Editing a minibinder against a DUF7898 domain-containing protein

The target is a DUF7898 domain-containing protein from Hypocreomycetidae, possibly a single domain of it. Its site combines a loop bearing threonine and phenylalanine with a helical face where small hydrophobic residues lie among mostly positive charges.

Target sequence: MAAALDHFSDRLRAGAKSDLLALAQITFVKSRTARVFWENGFRSVAAVANADLSELLPILMQAQPSKLRIKGQESLKYEEKLMAKAKVISDSANRLWQIQMQQEVYEEE

Starting minibinder, 94 residues: LSRRRIRAESTLIAARIARRNGLSERIYLSISDMVITRTLLLADFDDDATEDDFYDMARTTTLTFVARRDRNGGGGDDEDLLDEFFDELLEEAD

Computed backbone of the complex, before any changes:
């Protein structure tokens, strides 16, 4: 029983690293943005693919580097650019998820 | 028009250009995602657009990114440059 707790902790840490690597395959998603997604409960490509854009936008705003915040008055142009990035992220996640699902269907013959 | 086919062929076009110019797989896959999203989800292409229009966009977008990277001397982080490049594309659409 005591050894199981150590393995459980290691598996959680390894699972988070694997999750972050998968998230980082998504366009515009680097390690910081992947971590923000993970911390907010979006821990797989499928989870990002199924998220509404209204859920993605706040995460992208939270993940923005200070350079964009220096430019960022809360203008319609700034938010429109982030929404455009959110759409690319959503499409990228859906592409990656479709590849996984097609491989699974292909194997069922 | 098959969206799956357009995505696959646009990715191949970007990949050929990227490999000749030393761009990583992550970069050309990201360019392909940008092209597909811009064309199908964000851009105002009408329903009469042909497959060749999408392939021309993929080629032009990838070549434009390469030219921008080369003007910057190729020393920066390509992912950061791609992010800035996308912002510039959106501003030019205005």
């Amino acid at each position: 029983m005591a050894a199981a707790l150590d393995h459980f902790s290691d598996r959680l840490r390894a699972g988070a690293k694997s999750d972050l690597l998968a998230l980082a395959q998504i366009t515009f998603v680097k390690s910081r943005t992947a971590r923000v997604f993970w911390e907010n409960g979006f821990r797989s490509v499928a989870a990002v693919a199924n998220a509404d854009l209204s859920e993605l936008l706040p995460i992208l705003m939270q993940a923005q580097p200070s350079k964009l915040r220096i430019k960022g008055q809360e203008s319609l142009k700034y938010e429109e650019k982030l929404m455009a990035k959110a759409k690319v992220i959503s499409d990228s996640a859906n592409r990656l998820w479709q590849i996984q699902m097609q491989q699974e269907v292909y194997e069922e013959e | 028009l098959s969206r799956r086919r357009i995505r696959a062929e646009s990715t191949l076009i970007a990949a050929r250009i990227a490999r000749r110019n030393g761009l990583s797989e992550r970069i050309y896959l990201s360019i392909s995602d940008m092209v597909i999203t811009r064309t199908l989800l964000l851009a105002d292409f009408d329903d009469d657009a042909t497959e060749d229009d999408f392939y021309d966009m993929a080629r032009t977008t990838t070549l434009t990114f390469v030219a921008r990277r080369d003007r910057n001397g190729g020393g920066g982080d390509d992912e950061d440059l791609l992010d800035e490049f996308f912002d510039e594309l959106l501003e030019e659409a205005d």

The binder initially engages mainly through helices 2 and 4. Its Asp33 reaches target Thr27, Ser92 and Arg95, while its Phe86 rests against target Phe28, Ala84, Lys85 and Val88. All structures and effects on binding are computed, and none has been tested experimentally. Each step edits the best design so far, called the template.

Step 1, L29H+T37V+G76M+D83E, is predicted to be beneficial. On helix 2, His29 lies against target Arg95, whereas leucine only grazed target Thr27. Val37 gives up threonine's hydrogen bond to target Asp91 but stays against target Lys87 and Val88, whose hydrocarbon portions plausibly suit it. On helix 4, the longer Glu83 keeps the salt bridge to target Lys85 and also reaches target Phe28. Loop position 76 makes no lasting contact either way. Binder Arg7 also loses contact with target Arg95, possibly easing repulsion. No edit can be credited alone, and all four enter the template.

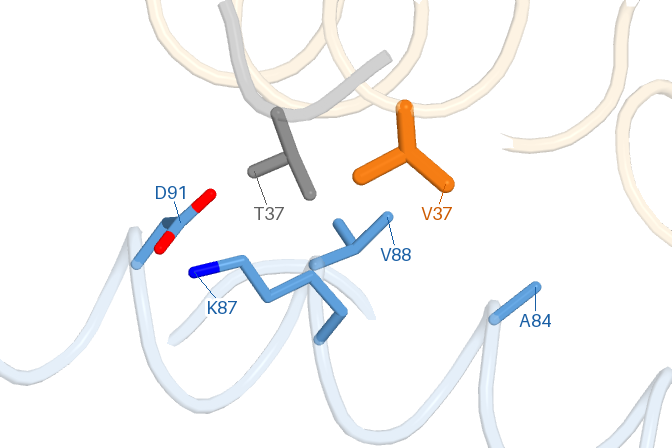
T37V beside target Lys87, Val88 and Asp91, with the old side chain gray, the new one orange and target residues blue. Here and below, any dashes link polar atoms that lie close in one sampled model; the discussion ignores those that don't recur across predictions.

Step 2, D33E+F45K+D87E+E92A, ranks worse. Binder Asp33 hydrogen-bonds to target Thr27 and pairs with target Arg95. Glu33 loses both interactions and approaches the like charge of target Asp91, suggesting that the extra length misplaces the acid. Binder Glu87 retains the bridge to target Lys85, and positions 45 and 92 stay off the interface. Elsewhere, binder His29 gains a hydrogen bond to target Arg95, but binder Leu41 and Leu82 lose their packing. The template stands.

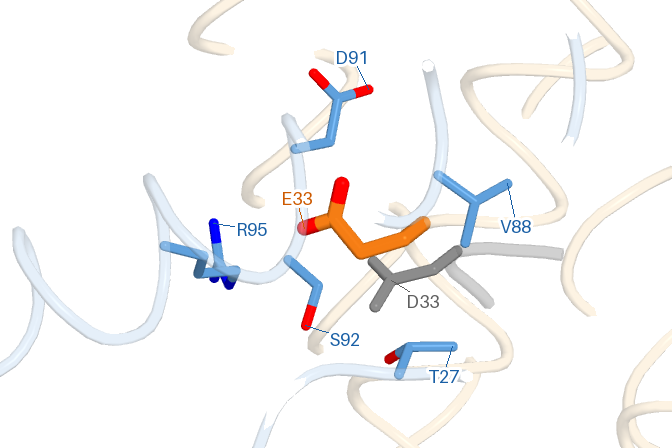
D33E among target Thr27, Asp91, Ser92 and Arg95.

Step 3, R26M+L42I+E79M+D94T, gives a large predicted loss. In the template, binder Arg26 hydrogen-bonds to the backbone of target Ala24 and Gln25, Glu79 bonds to that of target Phe28, and Leu42 touches target Ala84. The binder's terminal Asp94 is peripheral. Methionine side chains cannot replace those hydrogen bonds, which may matter, but the variant cannot be placed reliably on the target, so its contacts are unknown.

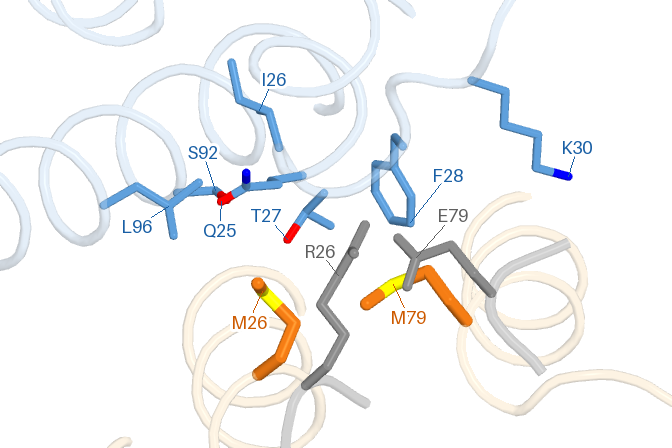
R26M+E79M with target Gln25, Thr27, Phe28 and Lys30.

In step 4, D33G+L42F+E79L+D80E, predicted affinity decreases sharply. No dependable bound arrangement emerges. Glycine removes the acid that engages target Thr27 and Arg95 and may also loosen helix 2. Phenylalanine adds bulk beside target Ala84, and the other two edits alter helix 4 acids next to target Lys30. Any of these could contribute.

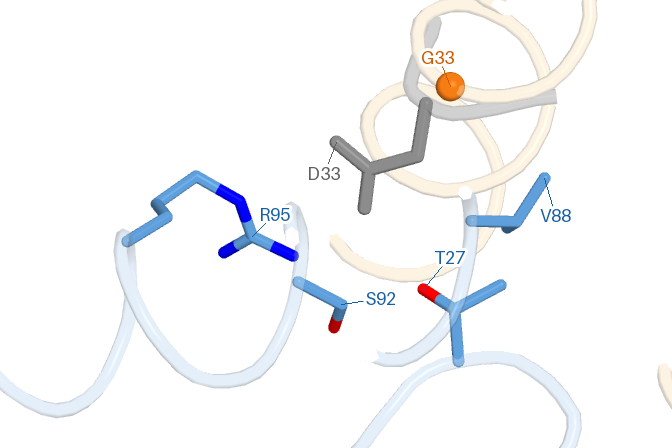
D33G, laid onto the earlier design's pose, near target Thr27, Ser92 and Arg95.

Step 5, V37Q+L42Y+F86M+L90I, is predicted to be strongly deleterious. The four original side chains, on helices 2 and 4, cover target Phe28 and the helical face from Lys81 to Val88. Glutamine and tyrosine introduce polar groups, methionine removes an aromatic ring, and isoleucine shifts a branch point. Disrupted hydrophobic packing is a reasonable inference, although the modeled complex is too uncertain to show it.

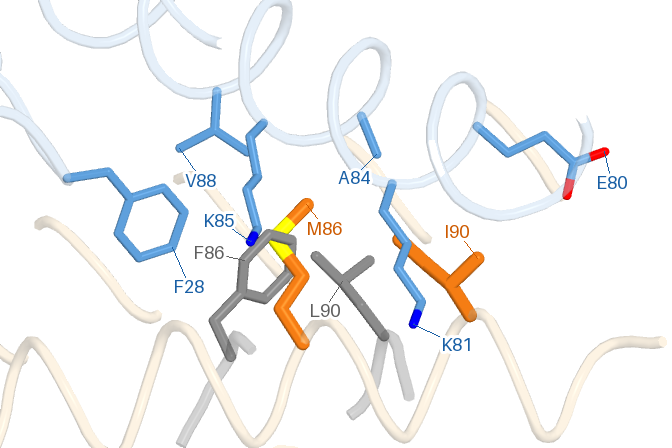
F86M+L90I with target Phe28, Lys81, Ala84, Lys85 and Val88.

Step 6, R7Q+R26E+D33L+E91D, ranks far worse. Binder Arg7 and Glu91 only skim the target in the template, so suspicion falls more on helix 2. Leu33 cannot reproduce aspartate's polar bonds to target Thr27 and Arg95, and Glu26 replaces a hydrogen-bond donor to the target backbone with an acceptor. Without a credible docked structure, both explanations remain tentative.

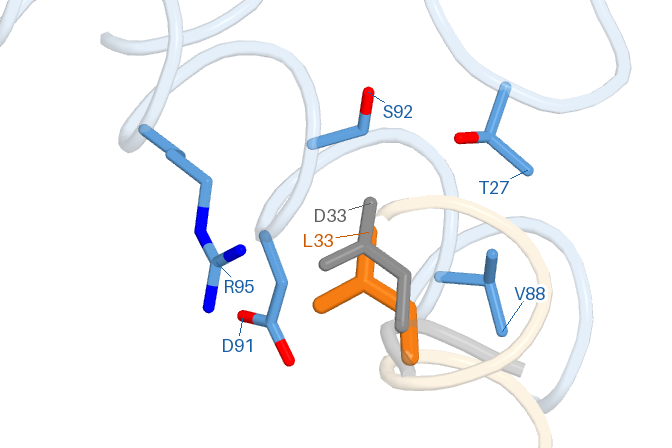
D33L beside target Thr27, Ser92 and Arg95.

With R7I+R26S+M34F+F86L, step 7 brings a large predicted loss. Binder Met34 and Phe86 both meet target Phe28 in the template, and enlarging one while shrinking the other may spoil that fit. Serine also lacks the reach of binder Arg26, while position 7 has little contact to lose. Where this variant would sit is unresolved.

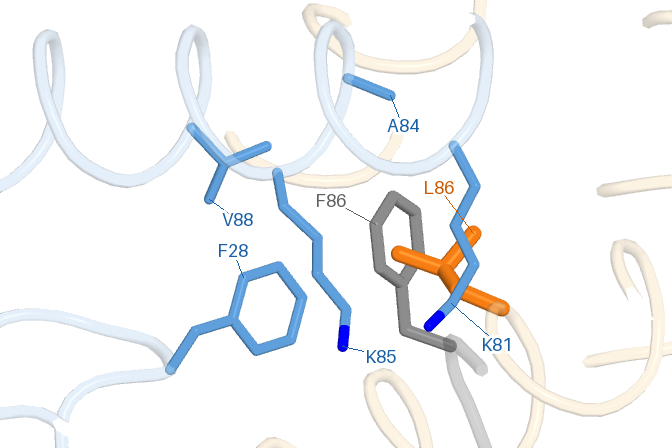
F86L with target Phe28, Ala84, Lys85 and Val88.

Step 8, L41M+L82D+F86Y+D94S, is predicted to be highly deleterious. Asp82 puts a charge where leucine lay against target Phe28, and Tyr86 adds a hydroxyl in largely nonpolar surroundings. Burying either group could be costly. The other edits alter the leucine against target Lys87 and the loosely engaged terminus. No trustworthy placement is available to distinguish these effects.

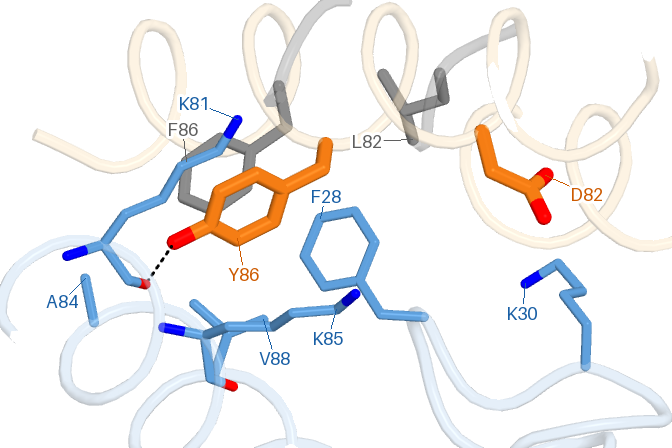
F86Y+L82D near target Phe28, Lys30, Ala84 and Val88.

For step 9, R26S+H29E+D87E+D94A, predicted affinity falls steeply. The edits shorten binder Arg26, replace the histidine against target Arg95, lengthen an acid paired with target Lys85 and trim the terminus. Glutamate might seem a natural partner for that target arginine, yet this combination finds no convincing binding position. Loss of the backbone hydrogen bonds made by binder Arg26 is one possible cause.

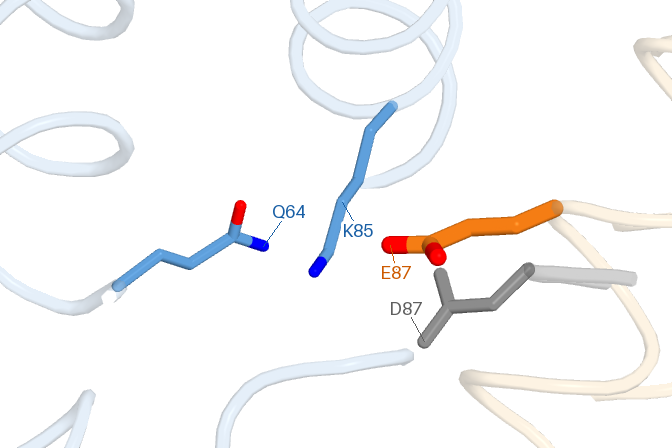
D87E with target Gln64 and Lys85.

Step 10, Y28A+E79M+E91D+D94Q, ranks better than the template, which still dates from step 1. Binder Glu79 bonded to the backbone of target Phe28 and touched target Lys30, whereas Met79 lays its nonpolar chain against target Thr27 and Phe28. Binder Asp91 forms a salt bridge with target Lys81, which glutamate hardly contacted. Gln94 remains marginal, and binder position 28, on helix 2, has no stable target contact before or after. All four edits are carried forward. E79M also appeared in step 3, a reminder that a group's outcome says little about each member.

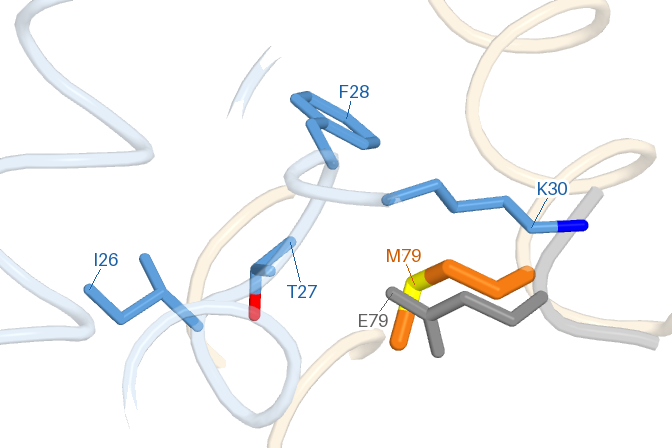
E79M beside target Thr27, Phe28 and Lys30.

Step 11, R26D+M79E+L82W+D87M, produces a large predicted loss. Aspartate cannot donate the hydrogen bond from binder Arg26 to the backbone of target Ala24, and Met87 cannot form a salt bridge with target Lys85. Beside target Phe28, position 79 regains a charge and tryptophan may be too bulky for position 82. These inferences rest on the template, since the variant's own interface is undetermined.

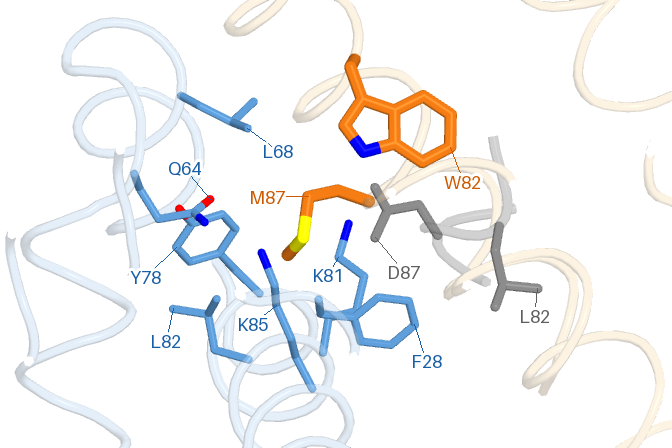
D87M+L82W with target Phe28, Lys81 and Lys85.

Step 12, the single edit F54L, is predicted to be deleterious. Neither side chain at this helix 3 position makes sustained contact with the target, but binder Leu41 loses its packing against target Lys87. The larger ring may support the fold that positions helix 2. The template keeps Phe54.

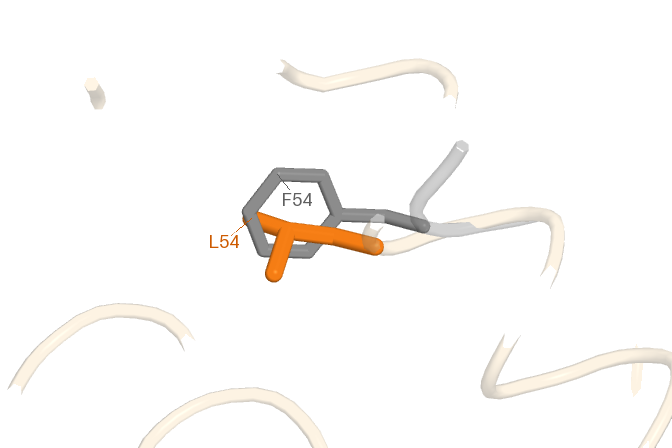
F54L, with no target residue close enough to draw.

Step 13, R7M+H29D+L90K+D91A, ranks much worse. In the template, binder Leu90 lies against target Lys81 and Ala84, and binder Asp91 pairs with that lysine. The edits add a positive charge there while removing the acid, so repulsion is plausible. The histidine against target Arg95 is also replaced, as is the lightly engaged binder Arg7. The variant settles into no reliable orientation.

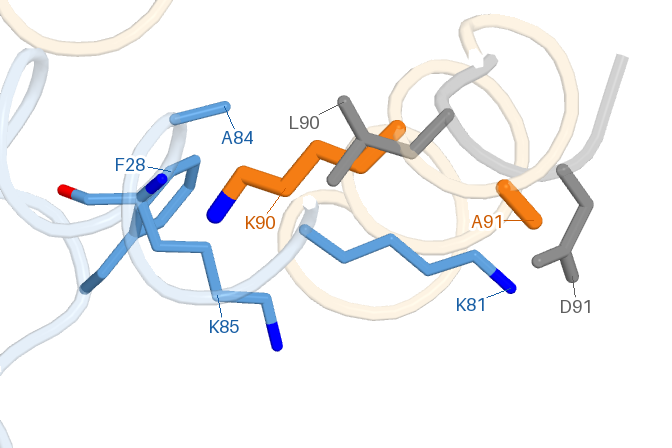
L90K+D91A, laid onto the earlier design's pose, near target Lys81, Ala84 and Lys85.

Step 14, M79E+D80E+D91E+Q94D, is predicted to be neutral, leaving the template unchanged. Glu79 gives up the packing against target Thr27 and Phe28, and Glu80 loses the bridge to target Lys30. Binder Glu91 keeps the pairing with target Lys81, and Asp94 joins it while touching target Lys77, perhaps compensating. Three edits from step 10 are undone here without clear cost, so that earlier gain cannot simply be assigned to Met79 or binder Asp91.

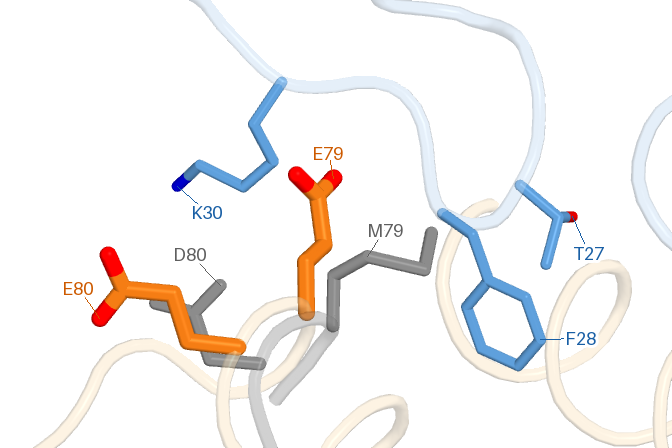
M79E+D80E with target Thr27, Phe28 and Lys30.

Step 15, D87E alone, leaves predicted affinity about the same. Either acid on helix 4 forms the salt bridge to target Lys85, whose flexible side chain probably accommodates the difference in length. This suggests that the losses in steps 2 and 9 involve the accompanying edits. Asp87 stays in the template.

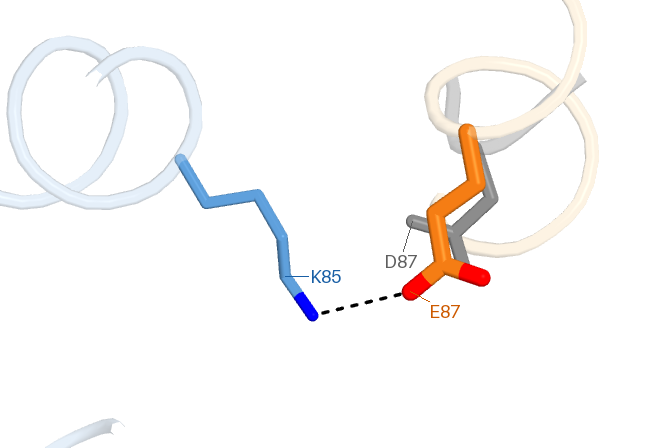
D87E beside target Lys85.

Step 16, A15I, yields a predicted gain and is kept. Neither alanine nor isoleucine at this helix 1 position holds a contact with the target, so the interface contacts do not explain the result. The larger hydrophobic side chain might improve packing within the binder.

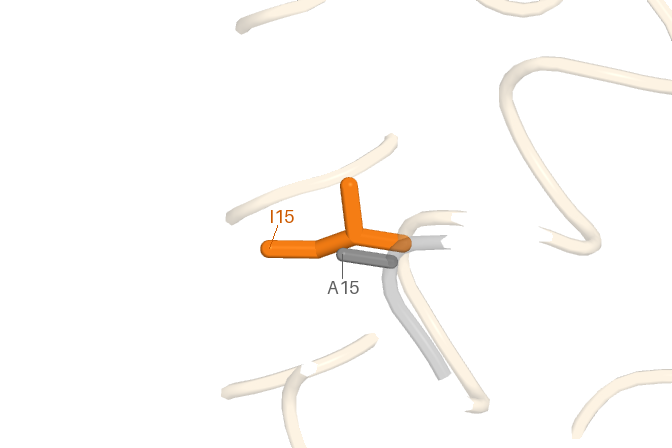
A15I, with no target residue near enough to be shown.

The best design overall is the one from step 16, which ranks far better than the start and carries A15I+Y28A+L29H+T37V+G76M+E79M+D83E+E91D+D94Q.

Final sequence: LSRRRIRAESTLIAIRIARRNGLSERIAHSISDMVIVRTLLLADFDDDATEDDFYDMARTTTLTFVARRDRNGGGMDDMDLLEEFFDELLDEAQ

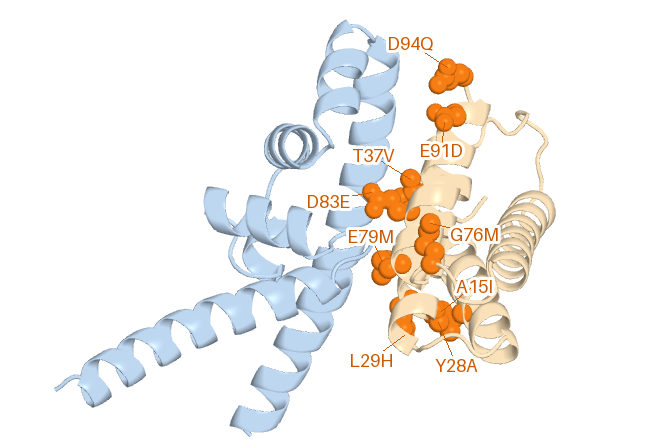
The whole final complex, with the target pale blue, the binder pale orange and side chains that differ from the start as orange spheres.

The predictions favor a hydrophobic center over target Phe28, Ala84 and Val88 and the stems of nearby lysines. Binder Phe86 spans this patch, accompanied by Met34, Val37, Leu41, Leu42, Leu82 and Leu90. Met79 extends the packing but appears replaceable. Around the center, acids face the target's lysines: binder Asp77 and Asp80 meet Lys30, Glu83 and Asp87 meet Lys85, and binder Asp91 meets Lys81. Either acid serves at position 87. The polar patch at target Thr27, Ser92 and Arg95 seems more selective, favoring the short binder Asp33, flanked by Ser30 and His29. Away from the interface, single edits support isoleucine at binder position 15 and phenylalanine at 54.

The changes to avoid are less certain, because they come from combined edits. On the binder, the predictions disfavor replacing Asp33, Leu42 or Phe86, placing charges at 82 or 90, and making position 29 acidic. Every combination that replaces binder Arg26 also ranks far worse, so it is prudent to retain it, even though it is not among the final design's contacts.